Shaping a minibinder for a Bacteroidales HEPN domain protein

The target is a HEPN domain-containing protein from Bacteroidales, possibly just one domain of it. Its site is mostly helical, mixing aromatic and other greasy side chains with a few charged ones. The binder has 89 residues. All structures and outcomes here are computed, with nothing measured in a lab.

Target sequence: MRQENGSVRKLRELLDDKIAAVESVMRKGLESASTDYCRFFEWKAAYLYKGELLRGHYRLLRNKVGRTDDVEDLKRYFGDIARYHKERLASGRPAGSGAHPMADTCHALSLECSRQVLKDCLEFSRLLSIGQPEQDVKEENGQPVKHRTNGLKR

Starting binder, the first baseline: MDEEIKKFLEENPVLDVDDPDEIFKKFFKFMDKLEESDMSLETKIEALDIQVQRLAKKFKKRGDEISLFKLGVYYVKFKKFLIEEDKKS

Here is the predicted structure of the unmutated complex.
């Protein structure tokens, strides 16, 4: 029997909305494309490429969030993803001897997506923490009080 | 189609393979050969536009949206590069 955590349910809905928004933009862009792809690319290509990358990232995140209501597991997962993207942004593109110089263009766009995913993962972790105030109250009733250290509570 | 462009496209095929990674390797070679050629800027852009339209149609027909958008990013950057290099001449 599935137990539904309210904060995790809200996160699933948020990710569904983000996926739907990106897919809607991409579908509308492709529907507006004429048979003159060169003109279409000059207006839309970078935006749509980043959109496709973000859709992939959001789908991966949504798959994980869909499999569990364990808030601490999810926060650890988002922390791992955030760390991966922090390291990617700090190092830049791995040295690829023989890589064609034009490949750097798509790499730069993928780094912009990494910045967005990093920001999102930190936000998702905060949203999961805000949704847990009931646990702190129970500990105050019978046990030594722990301060709520996540800014909103204070 | 200009005979000069037709010959260039025939000598520098990109669509004789199916794997997107191999297609882009050939497209990069096509761009290098286009840059090295002594064709006018206008002729180079026309040849580029024709090849990009062919590639875009193939990726669209396959539903390969990531390759379609990647192609567009490369097209815009390379076209800008050709224009800027011509100004130096």
């Amino acid at each position: 029997m599935r137990q539904e955590n309210g904060s995790v349910r809200k996160l699933r809905e948020l990710l569904d909305d983000k996926i739907a928004a990106v897919e809607s933009v991409m579908r509308k862009g492709l529907e507006s494309a004429s048979t003159d792809y060169c003109r279409f690319f000059e207006w839309k290509a970078a935006y749509l490429y980043k959109g496709e990358l973000l859709r992939g990232h959001y789908r991966l995140l949504r798959n994980k969030v869909g499999r569990t209501d364990d808030v601490e597991d999810l926060k650890r997962y988002f922390g791992d993803i955030a760390r991966y993207h922090k390291e990617r942004l700090a190092s830049g593109r791995p040295a690829g001897s023989g890589a064609h110089p034009m490949a750097d263009t798509c790499h730069a766009l993928s780094l912009e997506c990494s910045r967005q995913v990093l920001k999102d993962c930190l936000e998702f972790s905060r949203l999961l923490s805000i949704g847990q105030p009931e646990q702190d109250v129970k500990e105050e009733n019978g046990q030594p009080v722990k301060h709520r250290t996540n800014g909103l509570k204070r | 189609m200009d005979e000069e462009i037709k010959k260039f496209l025939e000598e520098n095929p990109v669509l004789d393979v199916d794997d997107p990674d191999e297609i882009f390797k050939k497209f990069f070679k096509f761009m290098d050969k286009l840059e090295e050629s002594d064709m006018s800027l206008e002729t180079k852009i026309e040849a580029l536009d024709i090849q990009v339209q062919r590639l875009a149609k193939k990726f669209k027909k396959r539903g390969d949206e990531i390759s379609l958008f990647k192609l567009g990013v490369y097209y815009v950057k390379f076209k800008k590069f050709l224009i800027e290099e011509d100004k130096k001449s």

Binder Gln53 hydrogen bonds to target Asp36, and binder Leu68 rests against target Tyr37 and Phe41. Would Q53E/L68F make the binder better? Probably, yes, and this variant becomes the baseline. Phe68 also reaches target Leu30 and Phe40, plausibly filling a hydrophobic patch more fully. Glu53 hydrogen bonds to the backbone of target Tyr37 and Cys38, though it brings a like charge near Asp36. Neither substitution can take sole credit.

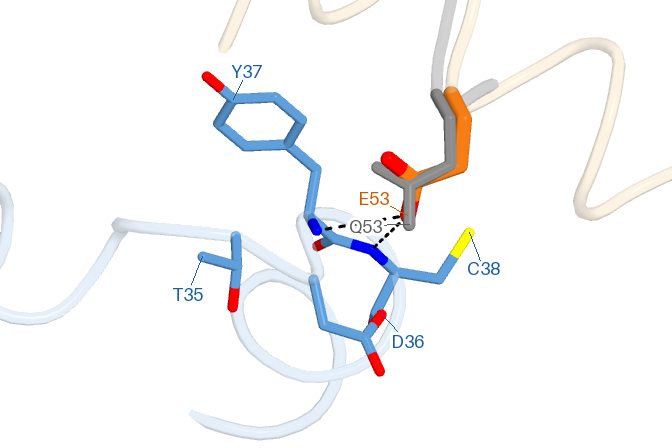
Q53E beside target Asp36, Tyr37 and Cys38, with the old side chain gray, the new one orange and the target's residues blue. Only one of the repeated predictions is pictured each time, with dashes for its possible hydrogen bonds; the discussion ignores those that don't recur across predictions.

Binder Glu65 pairs with target Arg55 but sits near Glu52, Ile66 touches target Tyr49 and Glu52, and Glu85 has no lasting contact. Does E65R/I66L/E85K weaken binding? No, predicted binding is stronger, and all three carry forward. Arg65 forms a salt bridge with Glu52 while approaching Arg55, so the charge pairing may simply work better this way round. Leu66 keeps the same neighbors, and Lys85 stays off the target.

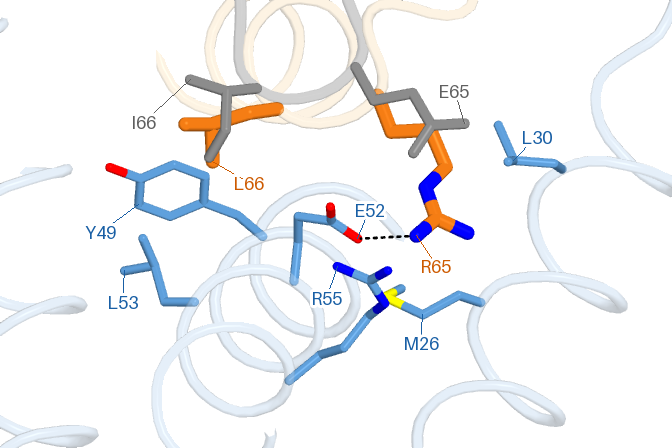
E65R/I66L with target Leu30, Tyr49, Glu52 and Arg55.

Binder Asp49 touches target Cys38, Leu71 meets Phe41, and Tyr74 lies against Met102, Ala103 and Cys106. Should we expect D49P/L71K/Y74F to leave binding intact? No, the prediction is far worse, with no reliable bound arrangement to inspect. Proline may disrupt the binder's third helix, and lysine puts a charge where leucine met an aromatic ring.

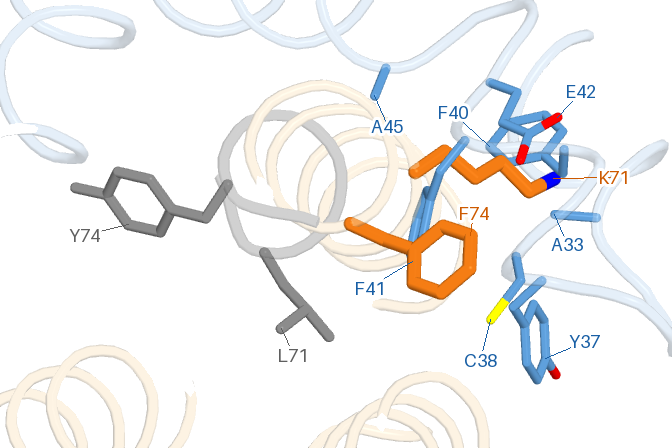
L71K/Y74F laid onto the baseline's pose, near target Cys38, Phe41 and Glu42.

Binder Glu53 holds the backbone of target Tyr37 and Cys38, while Lys60 touches Tyr37 and hydrogen bonds to Ala33's backbone. If we only keep improvements, does E53N/K60F qualify? It doesn't; predicted binding is flat. Asn53 only grazes the target, and Phe60 keeps just Tyr37, suggesting those hydrogen bonds are dispensable.

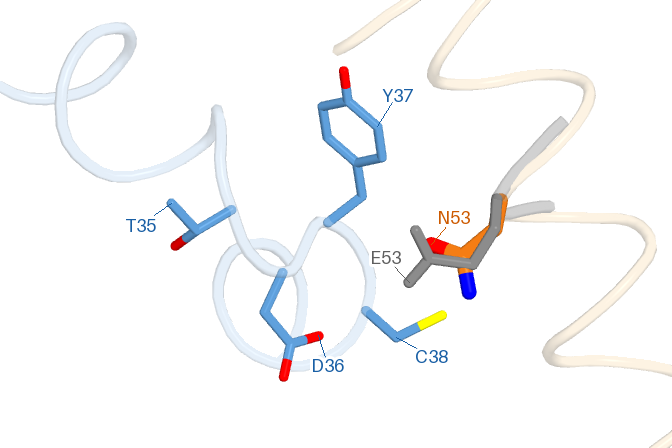
E53N beside target Asp36, Tyr37 and Cys38.

Binder Phe28 touches target His100 and Met102, Phe68 covers the patch around Phe40, and Lys77 meets Met102 and Thr105. Would F28W/F68E/K77R help? Probably not; it looks worse. Trp28 adds target Ala103 and Arg77 loses Thr105, while Glu68 retains only Phe41. Trading a ring for a charge on that greasy patch is the likeliest cost.

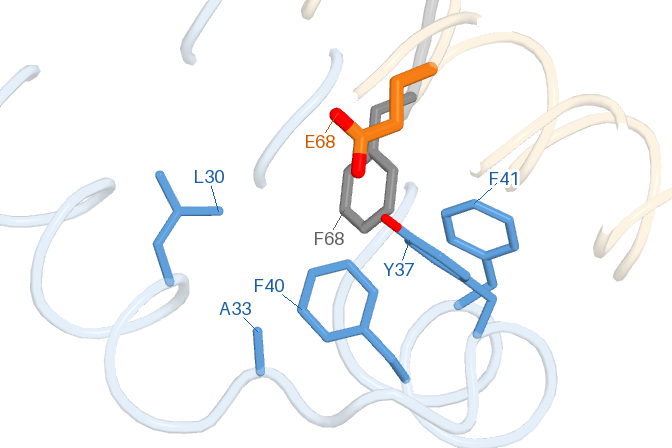
F68E with target Leu30, Tyr37, Phe40 and Phe41.

Binder Lys57 leans on target Tyr37, and Lys77 on Met102 and Thr105. Does K57I/K77Y make a weaker binder? No, predicted binding is about the same. Ile57 still meets Tyr37 and Tyr77 keeps Thr105, so neither contact seems to need a positive charge.

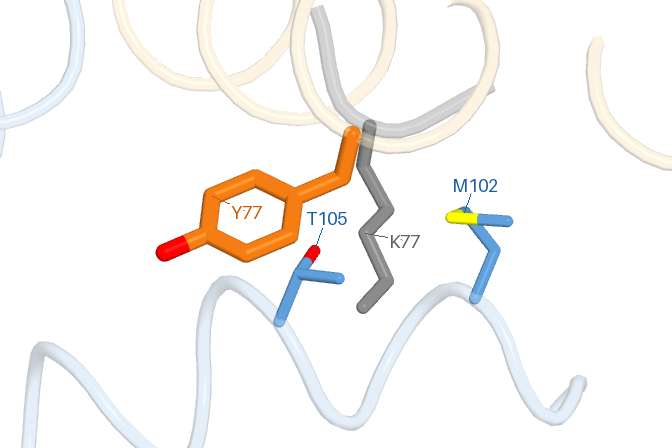
K77Y near target Met102 and Thr105.

Binder Phe28 sits against target His100 and Met102, and Lys57 against Tyr37. Should we expect F28L/K57R to change binding? The prediction leaves it intact. Both new side chains keep those partners, suggesting that leucine supplies enough hydrophobic surface without a ring.

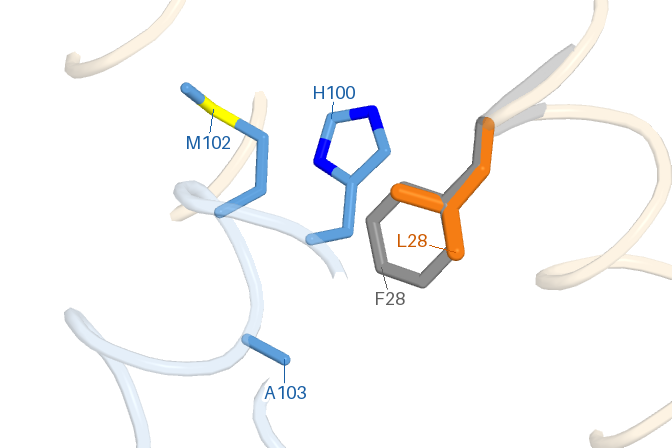
F28L with target His100, Met102 and Ala103.

Binder Lys70 lies along target Tyr49 and Cys106. Does changing it together with Phe28, neighbor of target His100 and Met102, make F28L/K70V worth keeping? It doesn't; computed binding is level. Leu28 and Val70 preserve these contacts, so the lysine probably contributes through its carbon chain more than its charge.

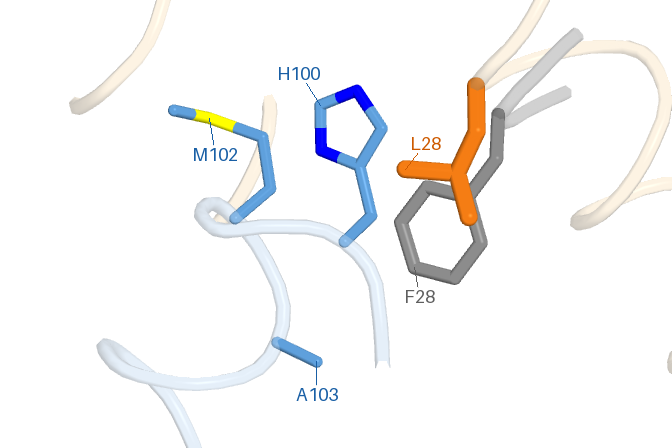
F28L, from F28L/K70V, beside target His100, Met102 and Ala103.

Binder Asp32 hydrogen bonds to target His100, Lys60 touches Ala33 and Tyr37, and Lys70 touches Tyr49 and Cys106. Would D32E/K60R/K70R improve things? Probably not; it looks unchanged. Glu32 lets go of His100, Arg60 moves its hydrogen bond to the backbone of target Leu30, and Arg70 keeps its neighbors. These polar contacts appear adjustable.

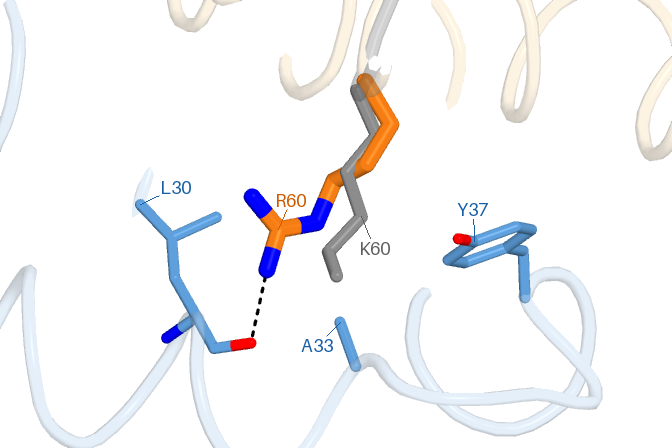
K60R with target Leu30, Ala33 and Tyr37.

Binder Phe28 covers target His100 and Met102, and Lys79 forms a salt bridge with Glu42. Does F28T/K79H weaken binding? Yes, it is predicted to be weaker. Thr28 loses Met102, and His79 makes no lasting contact. Either the reduced hydrophobic cover or the missing charge pair could be responsible.

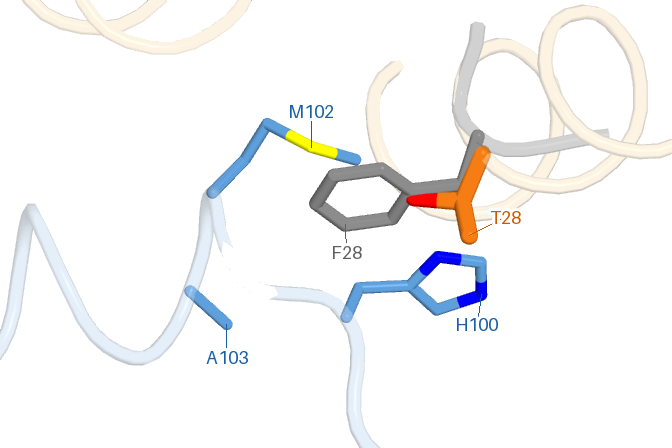
F28T near target His100, Met102 and Ala103.

Binder Phe69 nestles among target Met26, Leu30, Phe40, Leu48, Tyr49 and Glu52. Binder Phe28 meets target Met102, Glu53 meets Tyr37 and Cys38, and Leu71 meets Phe41. Should we expect F28K/E53L/F69V/L71D to preserve binding? No, the prediction is far worse and gives no trustworthy pose. Shrinking Phe69 while placing charges at two hydrophobic contacts plausibly undermines the whole interface.

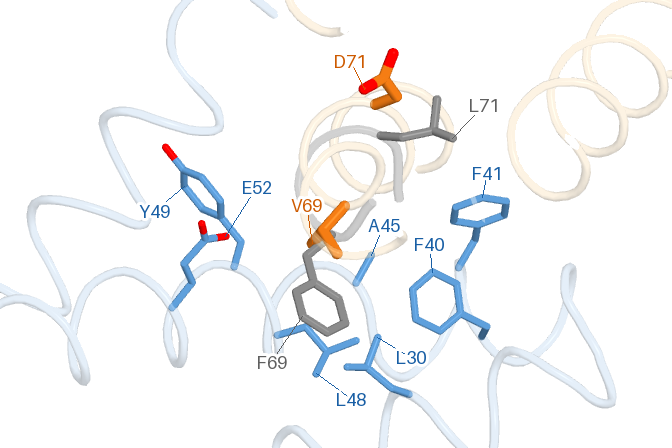
F69V/L71D with target Leu30, Phe40, Phe41, Leu48 and Tyr49.

Next to binder Phe69 in its pocket, Val73 touches target Ala45, Tyr49, Thr105, Cys106 and Leu109. Does F69Q/V73A earn a place? It doesn't; predicted binding falls sharply. Gln69 keeps only target Leu48 and Tyr49, and Ala73 scarcely reaches its surroundings. Together they probably leave the hydrophobic center underfilled.

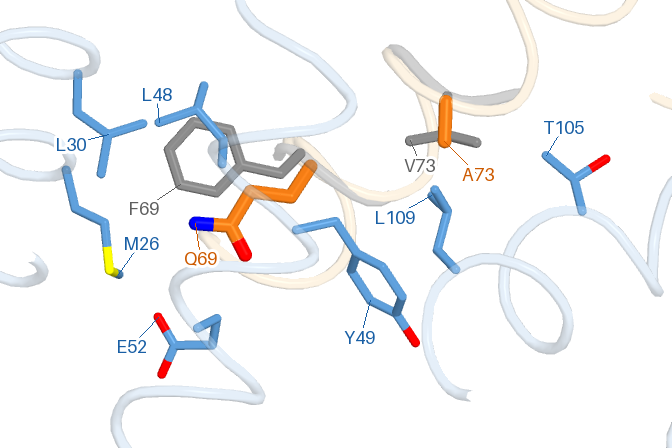
F69Q/V73A with target Met26, Leu30, Leu48, Tyr49, Thr105 and Leu109.

Binder Leu71 touches target Phe41 and Lys77 touches Met102 and Thr105, while Pro20 and Lys87 have no stable target partners. Would P20A/L71V/K77A/K87E make the binder better? Probably, yes, and it becomes the baseline. Val71 only brushes Phe41, Ala77 keeps Thr105, and Ala20 and Glu87 remain off the target. Elsewhere, binder Phe28 gains target Ala103 and Leu66 gains Leu53. Those contacts also appear in losing variants, so they don't explain the improvement.

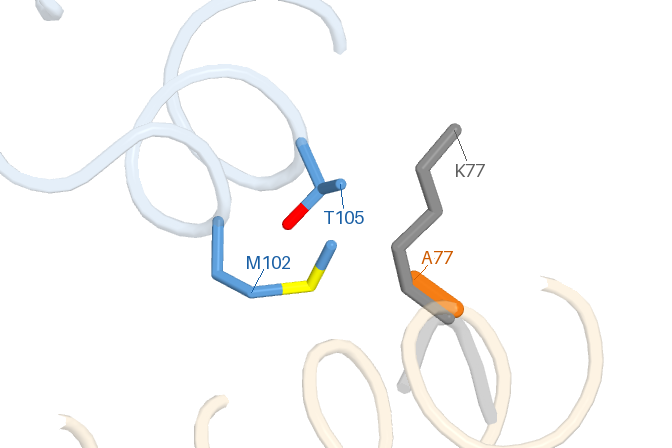
K77A beside target Met102 and Thr105.

Binder Ala20 is off the interface, Ala56 sits against target Tyr37 and Phe41, and Phe69 occupies the pocket by Leu48. Does A20S/A56F/F69G weaken binding? Yes, the prediction is much weaker. Ser20 stays out of contact, and Gly69 all but vacates the pocket. Phe56 keeps alanine's partners, but binder Val52 and Tyr75 lose target Phe41, so crowding may add to the damage.

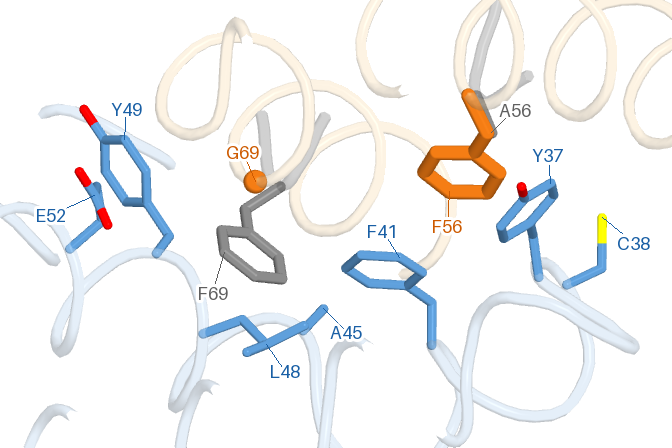
A56F/F69G with target Tyr37, Phe41, Leu48 and Tyr49.

Binder Lys57 grazes target Tyr37, Lys60 rests on it, Phe69 fills its pocket, and Ala77 touches target Thr105. Should we expect K57W/K60W/F69E/A77H to change binding? Yes, for the worse in the prediction. Trp57 meets Tyr37, Trp60 shifts to target Leu30 and Ala33, and His77 keeps Thr105. Glu69 loses target Met26, Leu30 and Phe40 and sits near Glu52, whose salt bridge to binder Arg65 disappears. Lost packing and charge repulsion are the likely causes.

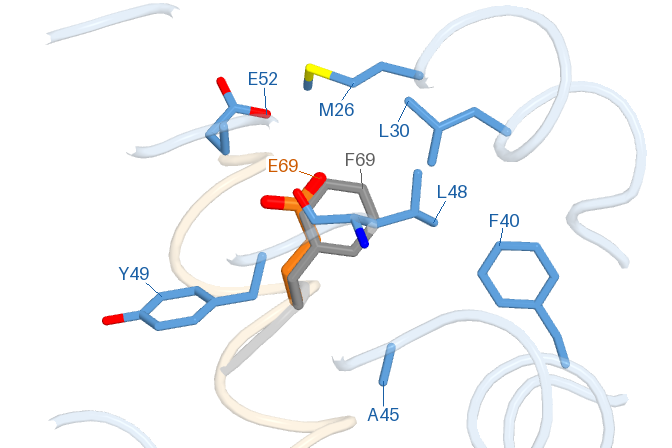
F69E with target Met26, Leu30, Phe40, Leu48, Tyr49 and Glu52.

The best design combines Q53E/L68F, E65R/I66L/E85K and P20A/L71V/K77A/K87E. It has a confidently modelled interface and is predicted to bind far better than the start.

Final binder: MDEEIKKFLEENPVLDVDDADEIFKKFFKFMDKLEESDMSLETKIEALDIQVERLAKKFKKRGDRLSFFKVGVYYVAFKKFLIEKDEKS

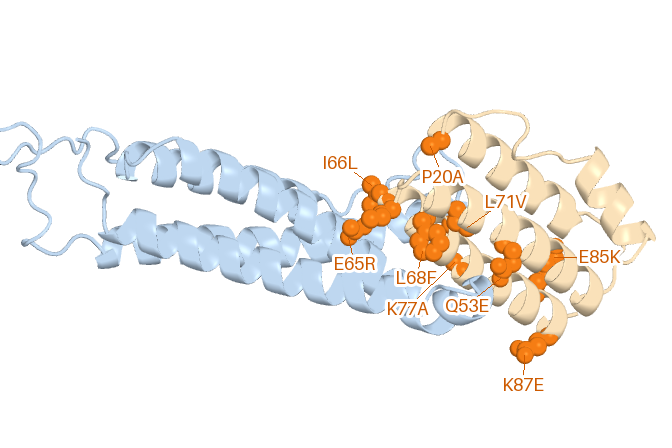
The final complex, with the target pale blue, the binder pale orange and side chains that differ from the start as orange spheres.

The predictions favor a hydrophobic face on the binder's fourth helix. Phe68 covers target Tyr37, Phe40 and Phe41, Phe69 fills the pocket around Leu30, Leu48 and Tyr49, and Val73 fits between Ala45 and Leu109. Every variant replacing one of these fares worse, though always alongside other substitutions. Binder position 28 seems to suit phenylalanine or leucine against target Met102, which binder Tyr74 also touches.

Around that core, the predictions favor positive charges at binder positions 65 and 79, facing target Glu52 and Glu42. Binder positions 53, 57, 60, 70 and 77 tolerate some variety. The substitutions to avoid, judging from the poorer combinations, are charges at binder positions 68, 69 and 71, smaller side chains at 69 and 73, and possibly bulk at 56 or a helix-breaking proline at 49.